Interviewer: The target is a DUF192 domain-containing protein from Chloroflexota, with this sequence: MQVYNLTRRCVLIQQAQLAATFWQRFRGLMGVRTLPDGAGLILVGDKSIHTFFMRFPIDVVYVDEARVVIRTDHRMKPYRIGPFVQAAAYVLEMPAGTIARTGTLPGDRLEFREQPDN

The starting minibinder has 71 residues: YMEEMERFKKENPGASMLDMTAFAAILAAREPGLSPELKKDIAEQAERLVESGLADNPKVIEELKKLEAEN

Predicted structure:
Amino acid sequence: MQVYNLTRRCVLIQQAQLAATFWQRFRGLMGVRTLPDGAGLILVGDKSIHTFFMRFPIDVVYVDEARVVIRTDHRMKPYRIGPFVQAAAYVLEMPAGTIARTGTLPGDRLEFREQPDN
Amino acid sequence: YMEEMERFKKENPGASMLDMTAFAAILAAREPGLSPELKKDIAEQAERLVESGLADNPKVIEELKKLEAEN
């Protein structure tokens, strides 16, 4: 799945994995060694995250039900509990530096683009 | 550590996502490679979840008390 920033006219996440189950959302990126450029994770139905047992910092984007960005956290460190963002319907995790590189800001409109499996 | 968290959830099926997060923090606070300052911060994060009532599972509360007694 691709996450596109309509406001900035750029790709935010080229290849996002969907985390919808309890364990997928809880595990997130725990134990993962690297997150390549353009990779990311969409936590469905979450309002916060944690980074316990993660190996690297990440950028975090909180998105409401309308796919509008409501909060961005740059370079969130391992071993942290993220903020509770009441309006969030999705939490996006991506490589550190992605928010700054794309210029993504609160109020930006995103599109989640399903990509056909090849 | 995922095995321990999976066992905890199996033994405590009513545990919420926030209970799981607090349990993960407690395990992380005991991880031998972390600085004492980071371990203290992690334990304080778990304490905040319990004090606020967001993490209310009895096993989580018990484990937090044990962790605090060690420090």

Where does it sit?

Designer: On a largely aromatic site, including the target's helical Phe22, Trp23 and Phe26 and loop residues Phe52, Phe53 and Tyr79. All structures and binding changes here are computed predictions, unconfirmed by experiment.

Interviewer: Call the best binder so far the template. What do A25L and A28W do in helix 2?

Designer: Ala25 touches target Phe52, and Ala28 meets target Phe53 and Tyr79. The design scores far below the template. No reliable pose emerges, perhaps because larger side chains cannot fit here.

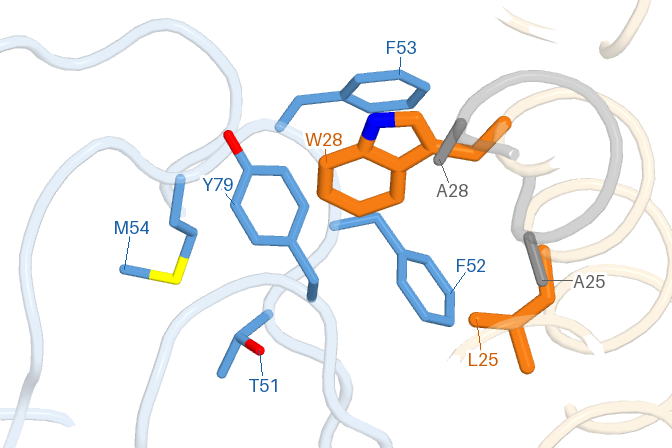
A25L and A28W near target Phe52, Phe53 and Tyr79, with old side chains gray, new ones orange and target residues blue. Here and below, any dashes link polar atoms that lie close in one sampled model; the description keeps to bonds found in a majority of the models.

Interviewer: And A28Q, L34R and L38I?

Designer: All three original residues contact target Tyr79, with Ala28 also against Phe53. The predicted loss is large. The pose is uncertain; polar groups may suit this hydrophobic patch poorly.

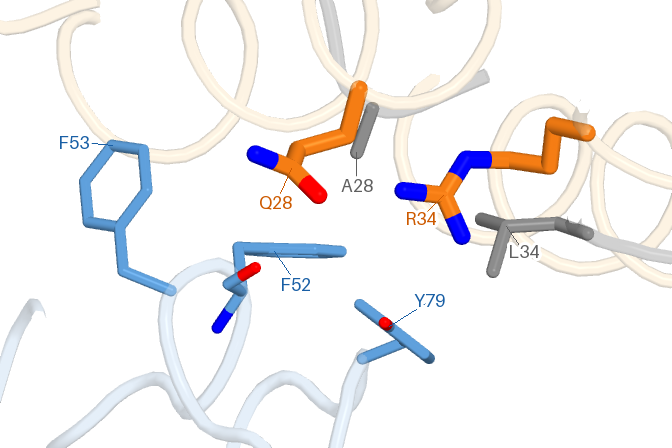
A28Q and L34R near target Phe52, Phe53 and Tyr79.

Interviewer: What about M2E with M17T?

Designer: Met2 lies against target Trp23 and Met30, and Met17 against target Phe22, Arg25 and Phe26. This scores below the template. Glu2 forms a salt bridge with target Arg27, but Thr17 only grazes the surface and binder Met5 loses contacts. Lost packing probably outweighs the bridge.

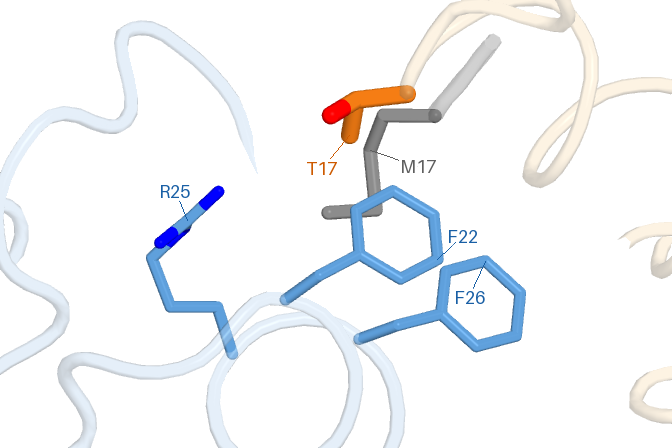
M17T beside target Phe22, Arg25 and Phe26.

Interviewer: Y1W and T21L?

Designer: Tyr1 covers target Met30 and Phe53; Thr21 meets target His50, Phe52 and Ile81. The design is inferior by the score. Trp1 keeps its partners, but Leu21 trades Phe52 and Ile81 for Phe26, and helix 1 sheds contacts. Added bulk may shift the fit.

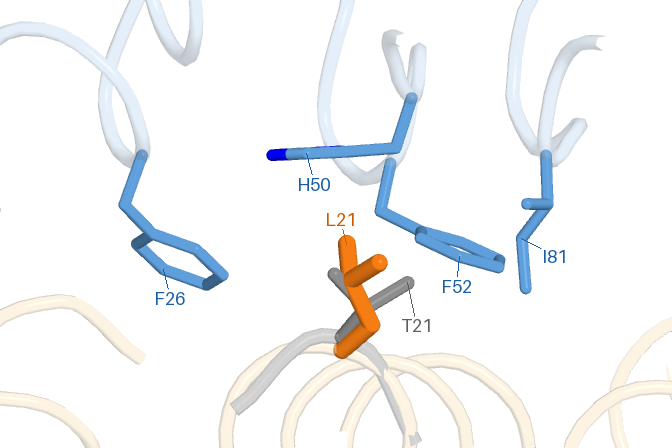
T21L among target Phe26, His50, Phe52 and Ile81.

Interviewer: How do Y1N, A24L and I42M fare?

Designer: Tyr1 touches target Met30 and Phe53, while Ala24 and Ile42 share target Phe52, reaching Phe26 and Tyr79 respectively. A loss is predicted. Leu24 adds target Met30 and Phe53 as binder positions 1 and 5 lose them, suggesting displacement. Met42 keeps the old contacts.

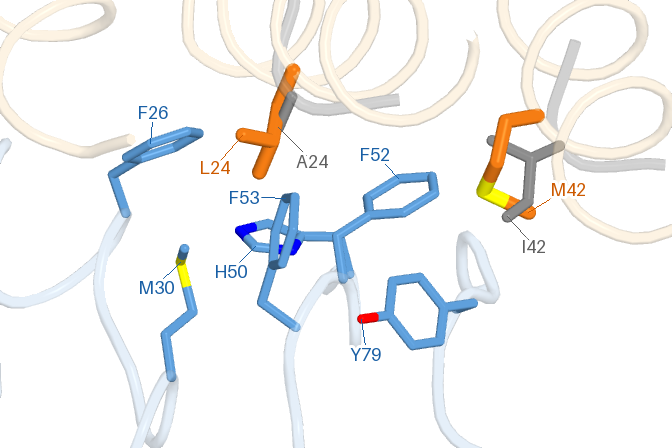
A24L and I42M near target Phe26, Met30, Phe52, Phe53 and Tyr79.

Interviewer: And M17Y, A25G and I42N?

Designer: Met17 rests on target Phe22, Arg25 and Phe26, Ala25 on target Phe52, and Ile42 on target Phe52 and Tyr79. The score is about level, so the template stays. Tyr17 loses Arg25, Gly25 scarcely reaches Phe52, and Asn42 keeps both partners. Binder Ala28 and Gln45 now meet Phe52, possibly compensating.

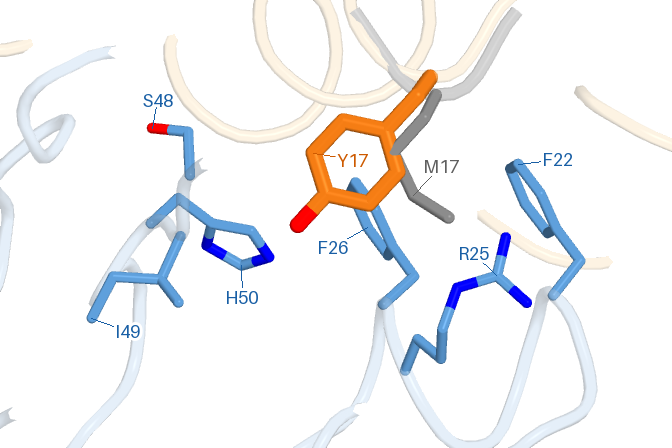
M17Y beside target Phe22, Arg25 and Phe26.

Interviewer: What of M5F and E6F in helix 1?

Designer: Met5 contacts target Phe26, Met30 and Phe53; Glu6 contacts target Trp23. This scores above the template and replaces it. Both new rings touch Trp23, and Phe5 retains methionine's partners. Covering that tryptophan may help, though neither mutation can be credited alone.

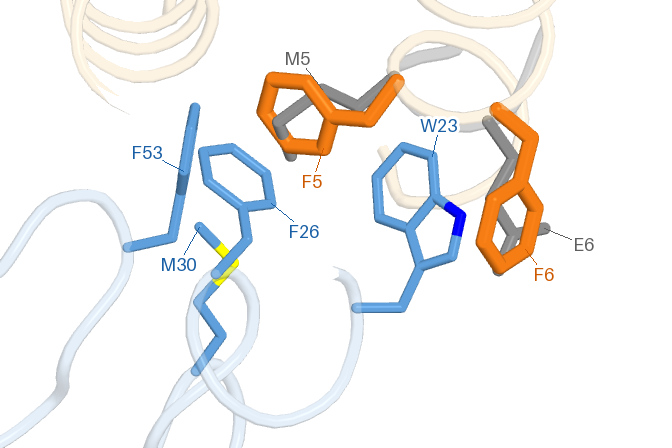
M5F and E6F near target Trp23, Phe26, Met30 and Phe53.

Interviewer: M20I, A28Y and Q45E?

Designer: Met20 touches target Phe22, Trp23 and Phe26. Ala28 faces target Phe53 and Tyr79, and Gln45 hydrogen-bonds to the target backbone at Tyr79 and Ile81. The result is far inferior by the score. Without a dependable pose, I can only suspect crowding at 28 or glutamate's inability to donate hydrogen bonds.

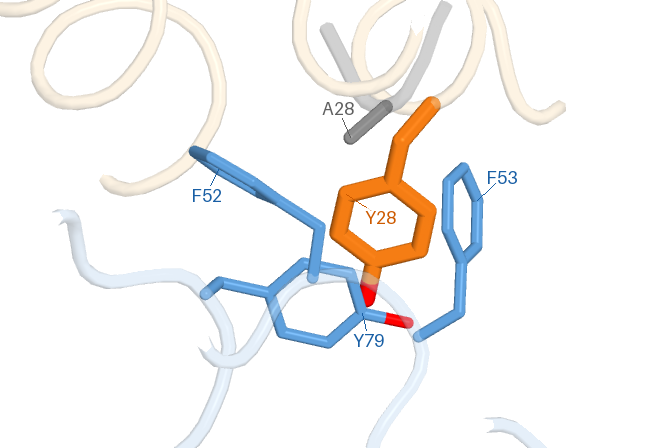
A28Y laid onto the template's pose, near target Phe52, Phe53 and Tyr79.

Interviewer: What happens with F5S and K9W?

Designer: Phe5 spans target Trp23, Phe26, Met30 and Phe53; Lys9 lies along target Phe22 and Trp23. A large predicted gain makes this the template. Ser5 keeps only Trp23 and Phe26, Trp9 retains lysine's partners, and binder Tyr1 and Leu27 gain target Met30 and Phe53 respectively. A small residue at 5 may let its neighbours settle.

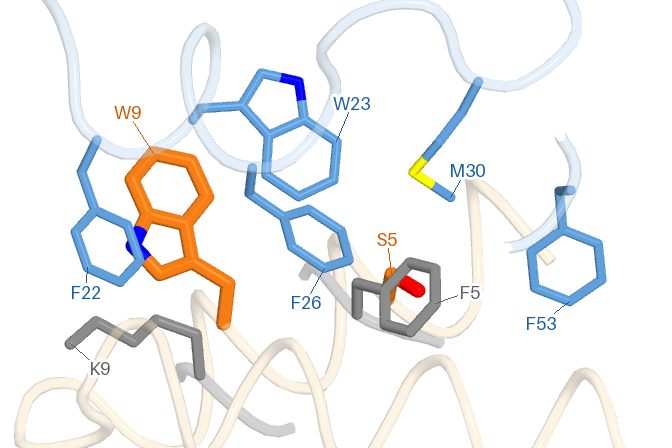
F5S and K9W near target Phe22, Trp23 and Phe26.

Interviewer: And S5F with F6E?

Designer: Both current residues touch target Trp23, and Ser5 also meets Phe26. This scores far below the template. Phe5 regains target Met30 and Phe53 while Glu6 stays on Trp23, so more contacts need not mean a better fit. Bulk at 5 may be responsible.

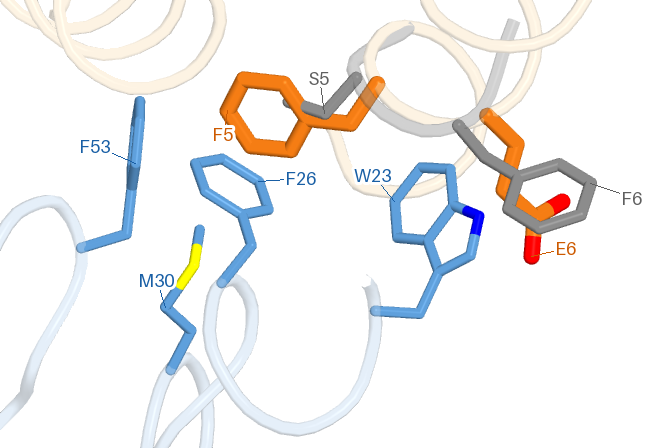
S5F and F6E near target Trp23, Phe26, Met30 and Phe53.

Interviewer: L27F, I42R and L49P?

Designer: Leu27 meets target Phe53, Ile42 target Phe52 and Tyr79, and Leu49 target Ile81. A large loss is predicted. Phe27 and Pro49 keep their partners, but Arg42 leaves Phe52, and binder Leu34 and Leu38 leave Tyr79. The charge may disrupt packing, and proline may distort helix 3.

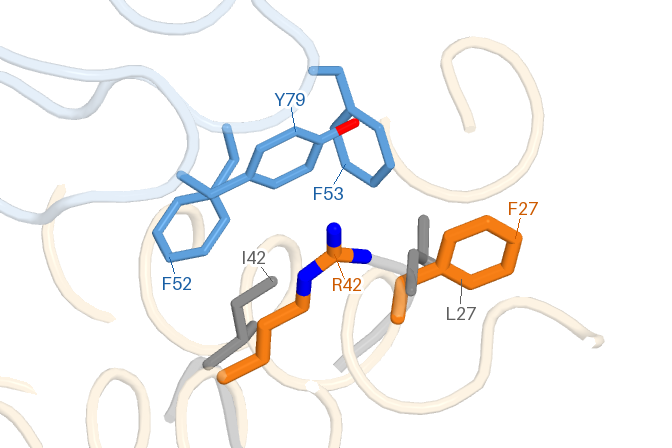
I42R and L27F near target Phe52, Phe53 and Tyr79.

Interviewer: How about F6Q and D41E?

Designer: Phe6 touches target Trp23, and Asp41 forms a salt bridge with target Arg80. The design roughly ties with the template, which stays. Both interactions persist, suggesting that position 6 needs no ring and either acid serves at 41.

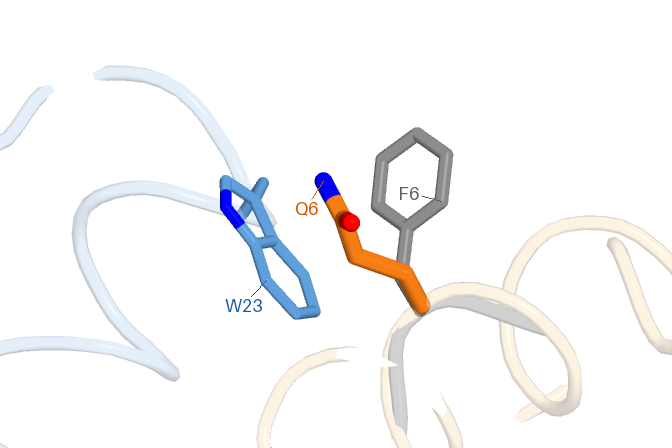
F6Q beside target Trp23.

Interviewer: A15L and S16V?

Designer: These loop residues only brush target Phe22. By the score, the design is far inferior. Their replacements also just brush it, and binder Met2 loses target Trp23. The contacts hardly explain so large a drop; the loop's shape may matter.

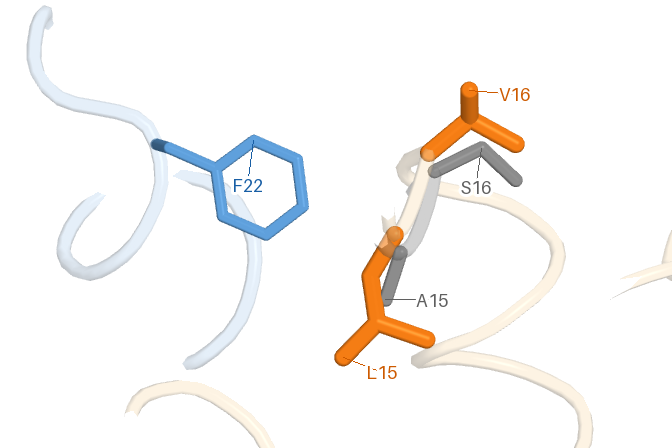
A15L and S16V beside target Phe22.

Interviewer: What do S5M, W9K and D56P do?

Designer: Ser5 contacts target Trp23 and Phe26, and Trp9 target Phe22 and Trp23; loop residue Asp56 has no stable partner. This scores below the template. Met5 adds target Met30 and Phe53, Lys9 keeps both rings, and Pro56 remains unengaged. Size at 5 is again a plausible cause.

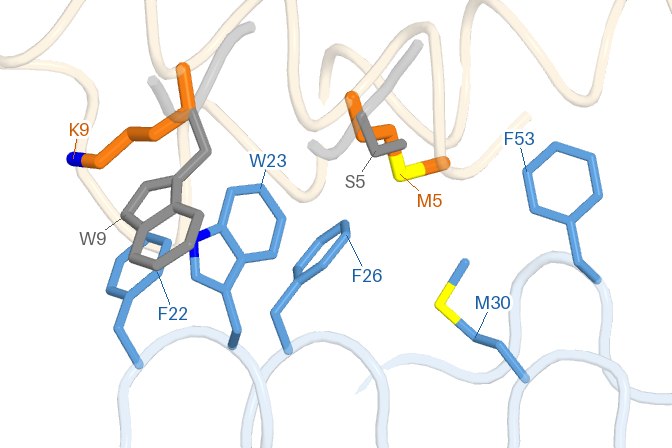
S5M and W9K near target Phe22, Trp23, Phe26, Met30 and Phe53.

Interviewer: And Y1P, W9K and D56P?

Designer: Tyr1 touches target Met30 and Phe53, with Trp9 and Asp56 as just described. This brings a predicted gain and becomes the template. Pro1 keeps only Phe53, while binder Met2, Leu18 and Met20 gain target Phe26, Phe84 and Trp23 respectively. Lys9 and Pro56 match the previous design, so the difference lies in Pro1 with Ser5, whose compactness may improve seating.

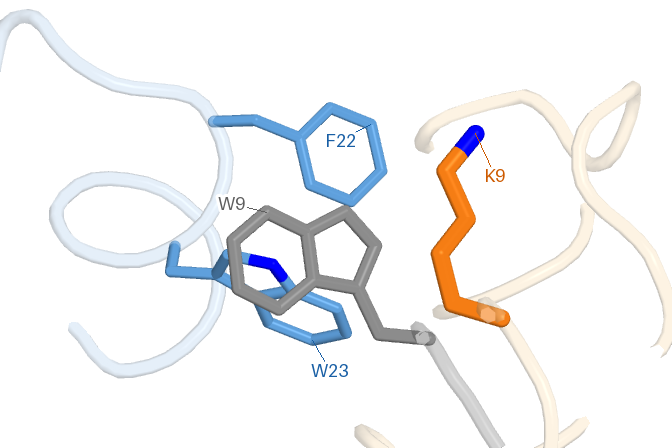
W9K beside target Phe22 and Trp23.

Interviewer: S5A with F6E?

Designer: Ser5 lies against target Trp23 and Phe26, and Phe6 against Trp23. The score is essentially unchanged, and the template stays. Ala5 and Glu6 preserve those contacts. Since F6E also accompanies the large predicted loss with S5F, this points toward size at 5 as the cause there.

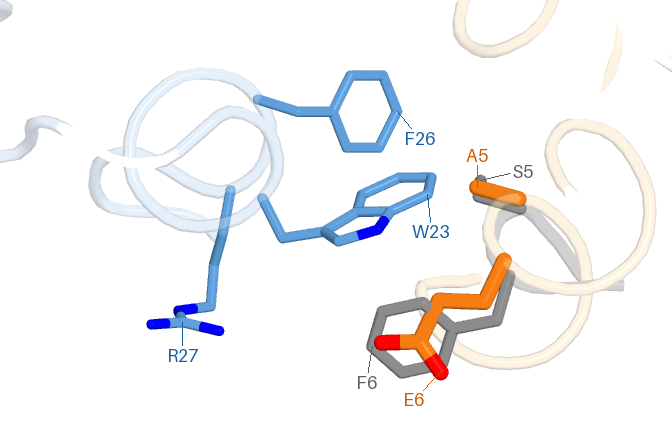
S5A and F6E near target Trp23, Phe26 and Arg27.

Interviewer: Which design is best overall?

Designer: The one carrying Y1P, M5S, E6F and D56P, which scores far above the start and has a confidently predicted interface: PMEESFRFKKENPGASMLDMTAFAAILAAREPGLSPELKKDIAEQAERLVESGLAPNPKVIEELKKLEAEN

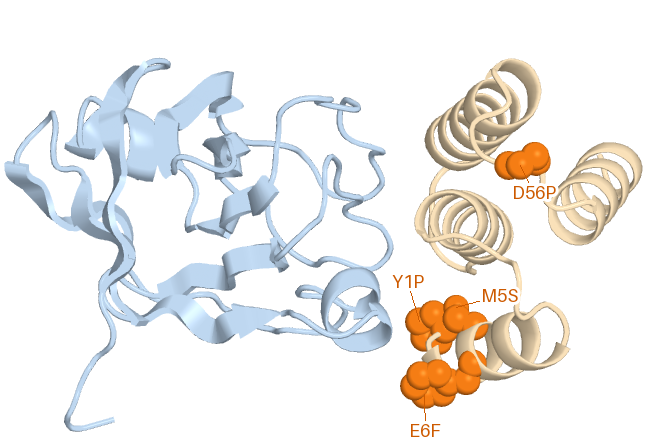
The final complex, with the target pale blue, the binder pale orange and side chains that differ from the start as orange spheres.

Interviewer: What does this target want from a binder?

Designer: The predictions favor close hydrophobic packing. Binder Met2, Lys9, Met17 and Met20 cover the target's helical aromatics, best accompanied by proline at 1 and serine or alanine at 5. Position 6 is tolerant.

Along helix 2, they favor Thr21 against target His50 and Ile81, alanines at 24, 25 and 28 against target Phe52, and Leu27 against target Phe53. Binder Leu34, Leu38 and Ile42 surround target Tyr79. The polar links are Glu31 to that tyrosine, an acid at 41 to target Arg80, and Gln45 to the target backbone.

They disfavor bulk at 5 or 28, arginine at 42 with proline at 49, and larger hydrophobic residues at 15 and 16. Because the mutations come in groups, each single-position preference remains an inference.